Client: My target is an ArsR family transcriptional regulator from Gammaproteobacteria, possibly just one domain of it: MELETVAKVLKELGHPVRLKVYKEITKAGYTGIPVGDIQAKVNIPASTLTHHISALVSAKLVKQRRVGRVLFCAIEYGALEAVIEYLTSECCINEQPTDQ

My starting design is a 93-residue minibinder: SPYSPKEFYRDMKEAIEAGASYEALAAIVRKAIESNSPKELEAFAEYEAKKFGFDSAEEFLETLREIVEDPEEMGPFKYIFKKAMAADEEDDQ

Folding the sequences together gives this model.
Amino acid sequence: MELETVAKVLKELGHPVRLKVYKEITKAGYTGIPVGDIQAKVNIPASTLTHHISALVSAKLVKQRRVGRVLFCAIEYGALEAVIEYLTSECCINEQPTDQ
Amino acid sequence: SPYSPKEFYRDMKEAIEAGASYEALAAIVRKAIESNSPKELEAFAEYEAKKFGFDSAEEFLETLREIVEDPEEMGPFKYIFKKAMAADEEDDQ
């Protein structure tokens, strides 16, 4: 995963309200959660919620799918897993041994 | 013999309340598809699409076929089904 992509994911998650939205979607698992139920749990205006969900979809953190007339939001785990791998990989590779 | 919307609702409701797995629920969905002739299935799907808020009988059947192919697709459908169950119980109050 490229640095710019990692930075975008972290930027989008750096919003306290958006992170709260993301956590509610996470709790729903692969089934996902309808947008109306997210709104009830987070208690923010619908237009504000739509903006946050759009940002999460753009960052590949959330996917949406329609079943009947219900739009479900669910987590896409690949992007977050790749960010965690980027942040934790190559730990300590430039550390010098003690010269004793 | 045909498998009616009432039988489908009863069997799904009972299985959901018993904590049935997605595979067990998908078996009920398969029964609905397999126990009806093409004409009976169309009438079944027209009724169910209206009940569960699908745009068409074809969209509803596509959803059911996806569940049969992959039981993990039961999740969103089970959610919608449980909402209908809760609404029916409130109307009975």
């Amino acid at each position: 995963m490229e640095l710019e992509t990692v930075a975008k994911v972290l930027k989008e998650l750096g919003h306290p309200v958006r992170l709260k939205v993301y956590k509610e979607i996470t709790k729903a698992g692969y089934t996902g959660i309808p947008v109306g139920d997210i709104q009830a749990k987070v208690n923010i205006p619908a237009s504000t919620l739509t903006h946050h969900i759009s940002a999460l979809v753009s960052a590949k953190l959330v996917k949406q799918r329609r079943v009947g007339r219900v739009l479900f939001c669910a987590i896409e785990y690949g992007a977050l897993e790749a960010v965690i791998e980027y942040l934790t990989s190559e730990c300590c590779i430039n550390e010098q041994p003690t010269d004793q | 013999s045909p498998y009616s919307p009432k039988e489908f609702y009863r069997d799904m409701k009972e299985a959901i309340e018993a904590g049935a797995s997605y595979e067990a629920l998908a078996a009920i969905v398969r029964k609905a598809i397999e126990s009806n002739s093409p004409k009976e299935l169309e009438a079944f799907a027209e009724y169910e699409a209206k009940k569960f808020g699908f745009d068409s009988a074809e969209e509803f059947l596509e959803t059911l076929r996806e569940i049969v192919e992959d039981p993990e697709e039961m999740g969103p459908f089970k959610y919608i089904f449980k909402k209908a169950m809760a609404a029916d119980e409130e109307d009975d109050q």

How does it sit on the target?

Consultant: It has no reliable predicted placement. Every structure and binding effect we discuss is computed rather than measured. In each round, edits chosen by a script are compared with the best design so far, which we call the reference.

Client: Does the binder edit P76R retain, exceed or fall short of the starting design's binding?

Consultant: It is predicted to exceed it, and becomes the reference. The binder now has a defined position. From helix 5, R76 hydrogen-bonds to the backbone of target Y30 and T31 and lies against target T31, R65, V67 and F72. Arginine's long stem and hydrogen-donating tip plausibly anchor it despite the nearby positive charge of R65. Removing proline may also help the helix.

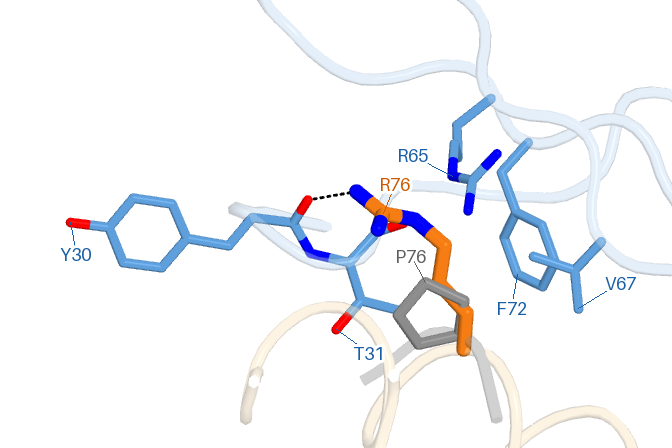
P76R is shown with target Y30, T31, R65, V67 and F72, with the old side chain gray, the new one orange and target residues blue. Throughout, dashed lines are the polar contacts of just the one model drawn; a bond that most other predictions lack is treated as absent in the text.

Client: What is your verdict on F54K, Y79W and I80V together: a help, a hindrance or neither?

Consultant: A large predicted hindrance, so the reference stays. Beforehand, binder loop residue F54 touches target V67 and G68. On helix 5, Y79 meets target P34 and F72 and hydrogen-bonds to D37, while binder I80 covers target V67, V70 and F72. Afterwards, the placement is uncertain. Disrupted nonpolar packing is a likely cause, but no single edit can be blamed.

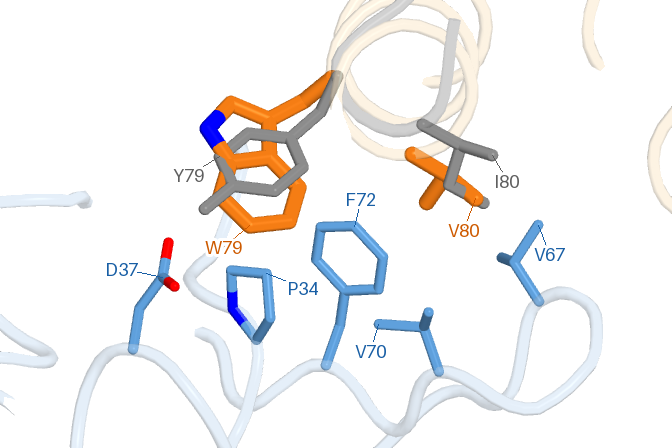
Y79W and I80V are shown with target P34, D37, V67, V70 and F72.

Client: Is E72Y expected to increase affinity?

Consultant: Yes, an increase is expected, and the edit is kept. At this helix 5 position, glutamate touches target Y30, whereas tyrosine reaches T31 too. Its broad ring probably covers that target loop more fully.

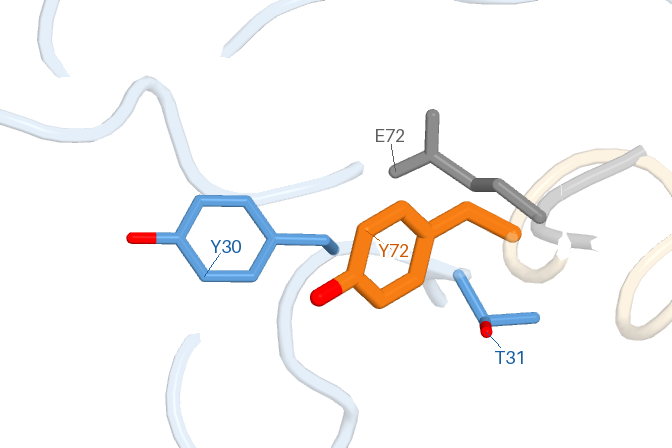
E72Y is shown with target Y30 and T31.

Client: Is R76E neutral as far as binding goes?

Consultant: No, it is predicted to be highly detrimental, so R76 stays. Without arginine's bonds to the backbone of target Y30 and T31, and its surrounding packing, the binder has no dependable position. Glutamate might seem a good partner for target R65, but it is shorter and cannot donate hydrogen bonds to backbone carbonyls, which may matter more here.

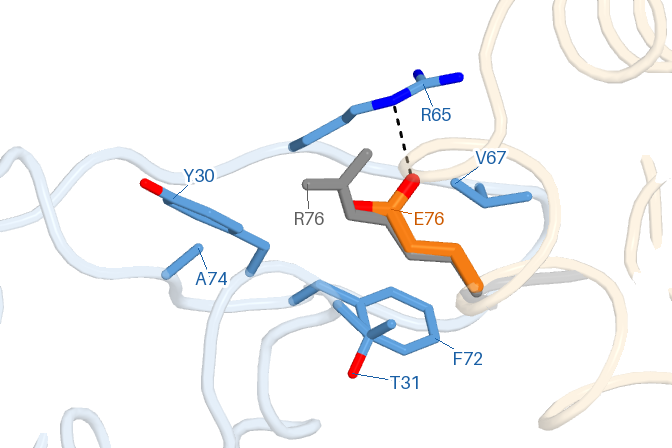
R76E is shown with target Y30, T31, R65, V67, F72 and A74.

Client: Do E66D and G75Q make the binder stickier?

Consultant: Yes, stickier in the prediction, and both enter the reference. On helix 4, D66 keeps the salt bridge that glutamate makes with target R65. On helix 5, Q75 rests against target T31, which glycine only grazes. That added contact or glutamine's greater preference for helices could contribute, but this round doesn't separate the edits.

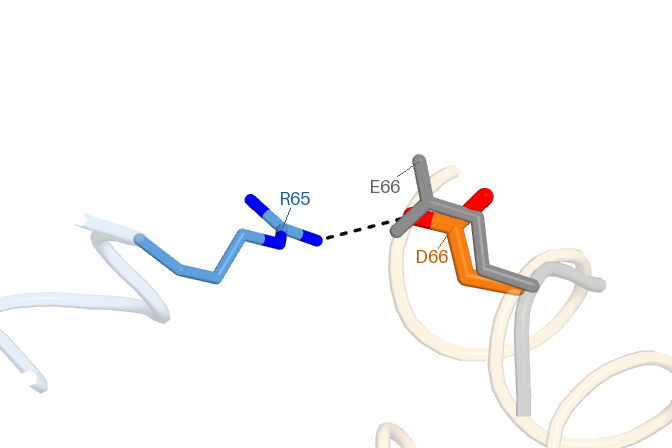
E66D is shown with target R65.

Client: Does I33V compromise recognition of the target?

Consultant: No, predicted recognition is essentially unaffected, and the reference keeps I33. Neither side chain makes lasting contact with the target from this spot in helix 2, which fits the indifference to losing a methyl group.

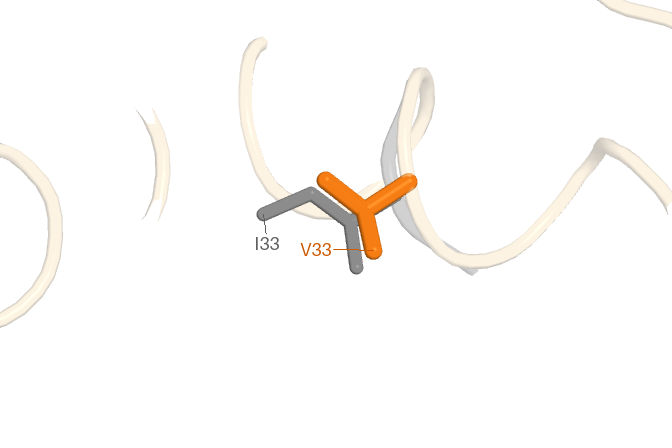
I33V is shown with no target residue close enough to be drawn.

Client: Does I80L match, exceed or fall short of the reference?

Consultant: Its computed binding falls short, so I80 stays. Both side chains touch target V67 and V70. Leucine also reaches target F72, and binder K51 gains a backbone hydrogen bond to target R69. These added contacts don't explain the decline.

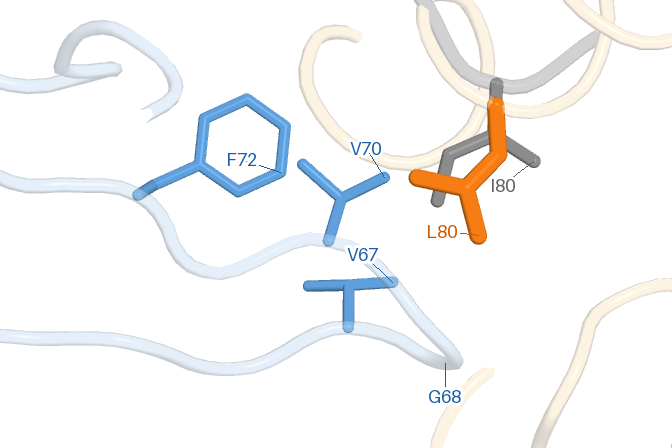
I80L is shown with target V67, G68, V70 and F72.

Client: Would you call Y72H a help, a hindrance or neither?

Consultant: Neither, really, as modelled, so tyrosine remains. Histidine preserves the contacts with target Y30 and T31 and adds a hydrogen bond to T31. One ring seems able to replace another, and the new bond may only repay the cost of displacing water.

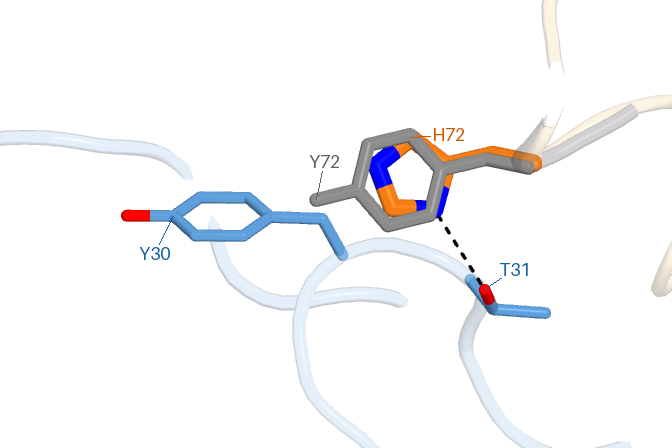
Y72H is shown with target Y30 and T31.

Client: Should we expect higher affinity from Y72K with A84E?

Consultant: No, a decrease is expected, and the pair is set aside. Lysine touches target Y30 and T31 as tyrosine does, but binder Q75 loses contact with T31. Binder position 84, in helix 5, has no persistent partner as either alanine or glutamate. Losing the ring may unsettle the local fit, though neither edit is isolated here.

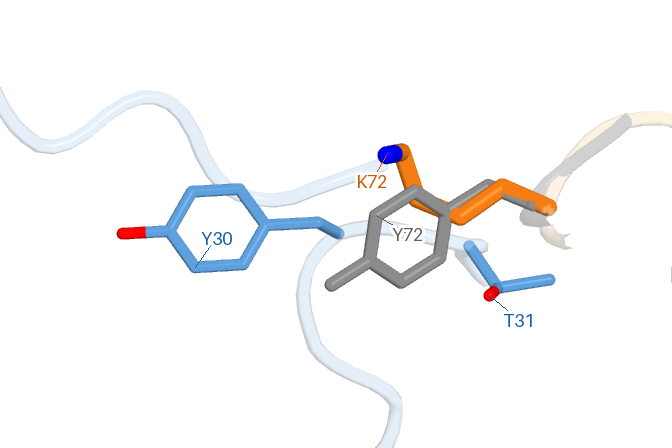
Y72K is shown with target Y30 and T31.

Client: Is G53W with R76Q a neutral change?

Consultant: No, the prediction is strongly detrimental, and neither is kept. Binder loop residue G53 hydrogen-bonds through its backbone to target R69, whereas tryptophan merely leans against it. Binder Q76 still bonds to the target T31 backbone, touches V67 and F72, and adds a hydrogen bond to R65, but loses the bond to Y30. Lost backbone bonding at either site could be responsible.

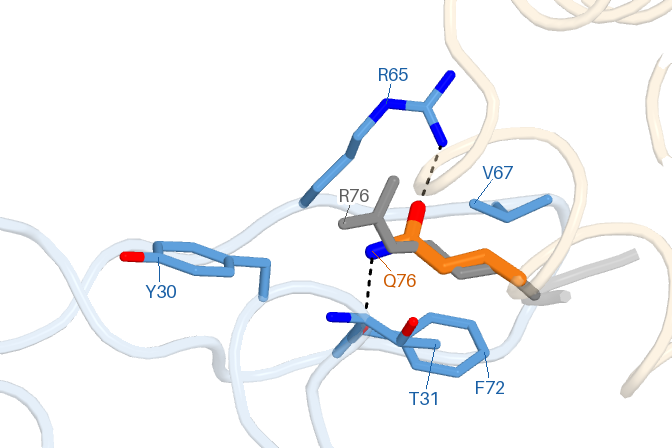
R76Q is shown with target Y30, T31, R65, V67 and F72.

Client: Does Y72E make it stickier to the target?

Consultant: No, it is modelled as less sticky, so the reference stands. Returning to glutamate preserves contact with target Y30, but binder positions 72 and 75 both lose touch with target T31. Since lysine also accompanies the loss at Q75, a ring may help seat this stretch of helix.

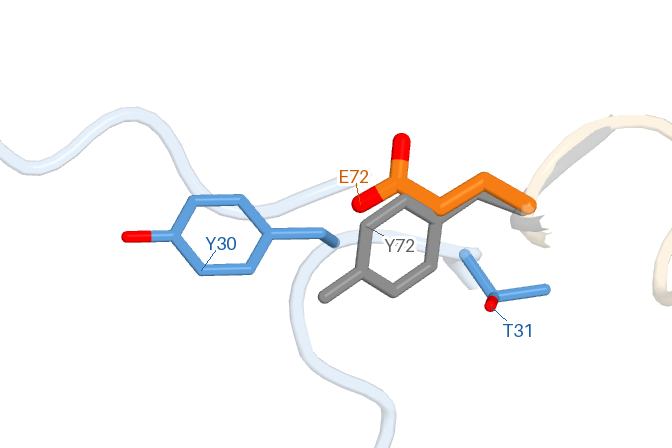
Y72E is shown with target Y30 and T31.

Client: Do I33V, Y79I and I80L together compromise recognition?

Consultant: No, predicted recognition improves, and all three join the reference. V33 still has no stable target contact. I79 keeps tyrosine's contact with target F72 but gives up target P34, which binder K83 now touches. L80, like isoleucine, meets target V67 and V70. The backbones of binder K51 and F52 gain hydrogen bonds to target R69, while binder Y72 loses target T31.

Alone, I33V is neutral and I80L unfavorable in the predictions. Perhaps the smaller residue at 79 lets the helix settle differently and accommodate leucine, but Y79I is not assessed by itself.

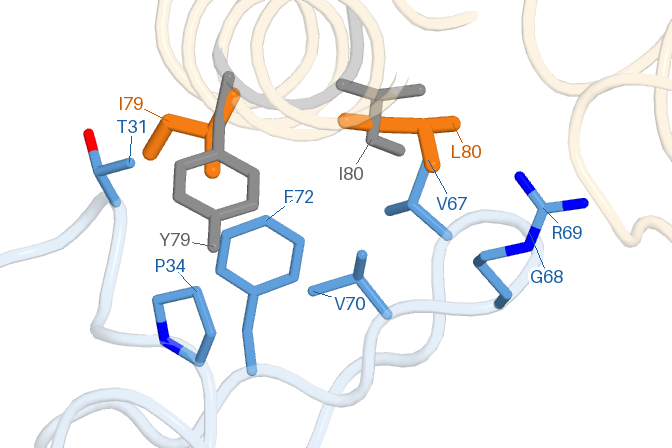
Y79I and I80L are shown with target T31, P34, V67, G68, R69, V70 and F72.

Client: Does R76F retain the reference's binding, exceed it or fall short?

Consultant: It is predicted to fall far short, so arginine stays. Phenylalanine lies against target T31, R65, V67 and F72, but the bonds to the Y30 and T31 backbone vanish, as does the salt bridge from binder D66 to target R65. Taken with glutamate and glutamine, this suggests that the site needs both reach and hydrogen-bond donors.

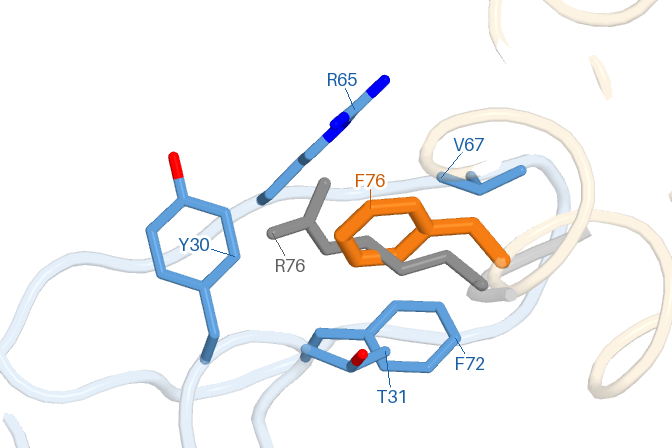
R76F is shown with target Y30, T31, R65, V67 and F72.

Client: What about Y72F: help, hindrance or neither?

Consultant: Neither, by the prediction, and Y72 stays. Both rings touch target Y30, so the hydroxyl appears dispensable. Binder Q75 loses a hydrogen bond to target T31 at no evident cost.

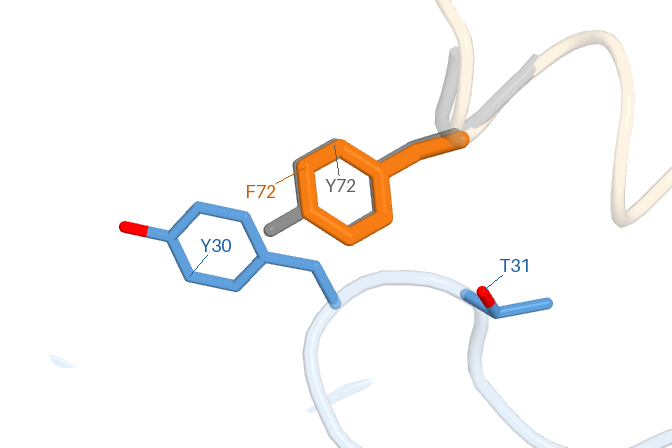
Y72F is shown with target Y30 and T31.

Client: Is A84E on its own expected to raise affinity?

Consultant: Yes, a rise is expected, and this becomes the reference. Where alanine has no regular partner, glutamate forms a salt bridge with target R69, although binder Q75 loses its hydrogen bond to target T31. That bridge is absent in the round with Y72K, so the edits adopted since may bring the charges within reach.

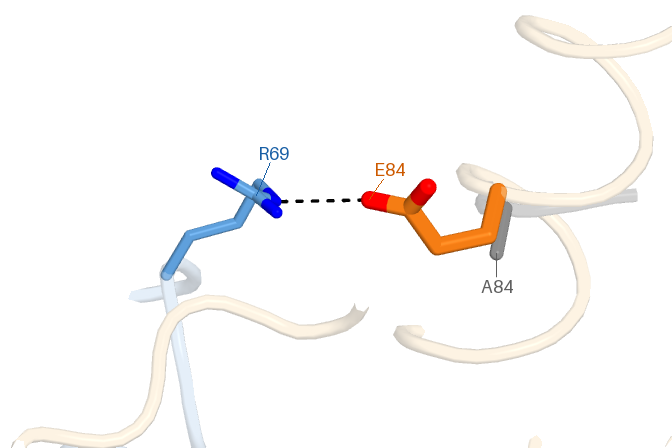
A84E is shown with target R69.

Client: Is F52L neutral for binding?

Consultant: Yes, it is computed to be about neutral, and F52 remains. Either residue at this helix 3 position hydrogen-bonds to target R69 backbone to backbone, which probably explains why the side chain can change.

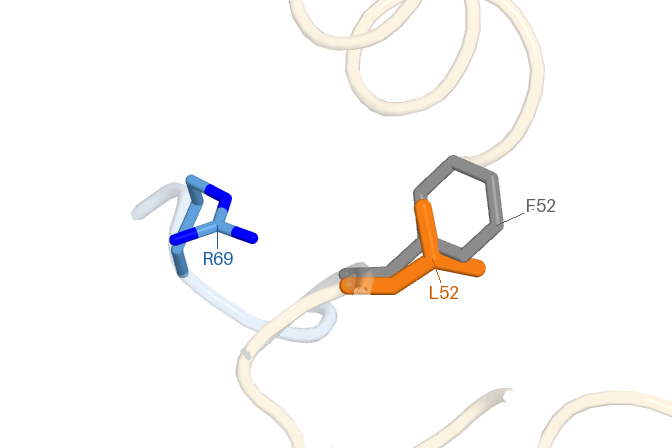
F52L is shown with target R69.

Client: Which design is best overall?

Consultant: The one carrying I33V, E66D, E72Y, G75Q, P76R, Y79I, I80L and A84E. Its predicted binding is far better than the starting design's, and its interface is modelled with confidence.

Its sequence is: SPYSPKEFYRDMKEAIEAGASYEALAAIVRKAVESNSPKELEAFAEYEAKKFGFDSAEEFLETLRDIVEDPYEMQRFKILFKKEMAADEEDDQ

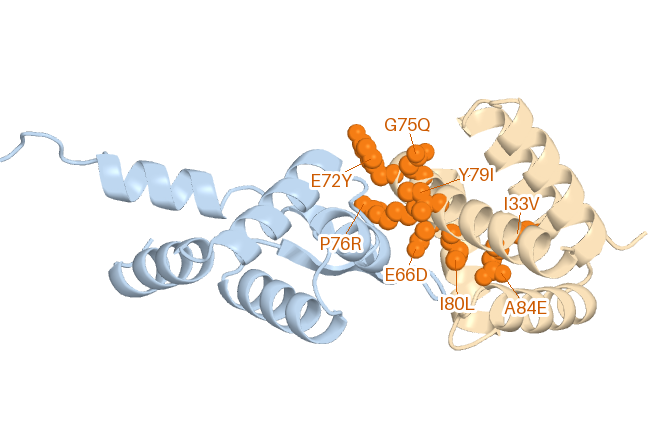
The whole final complex is shown with the target pale blue, the binder pale orange and side chains that differ from the start as orange spheres.

Client: What does this target want from a binder?

Consultant: The predictions favor an interface built around helix 5, with arginine at binder position 76 bonding to the backbone of target Y30 and T31 while lying across V67 and F72. Binder position 72 prefers a ring against target Y30, with tyrosine, histidine and phenylalanine faring similarly, and binder Q75 adds contact with target T31. Aliphatic I79 and L80, favored in combination, cover the target's nonpolar strand residues V67, V70 and F72, while binder F54 meets target V67 and G68.

Around that center, the favored design pairs opposite charges: binder D66 and E73 with target R65, binder E84 with target R69, and binder K83 with target D37. The backbone at binder positions 51 and 52 also holds target R69.

The predictions argue against replacing binder R76, even to relieve charge repulsion, and against glutamate or probably lysine at 72. They also disfavor G53W and the F54K, Y79W and I80V set, though those are judged only alongside other edits. Finally, avoid assuming that an edit behaves alike in every design: I80L and A84E each appear in both a predicted loss and a predicted gain.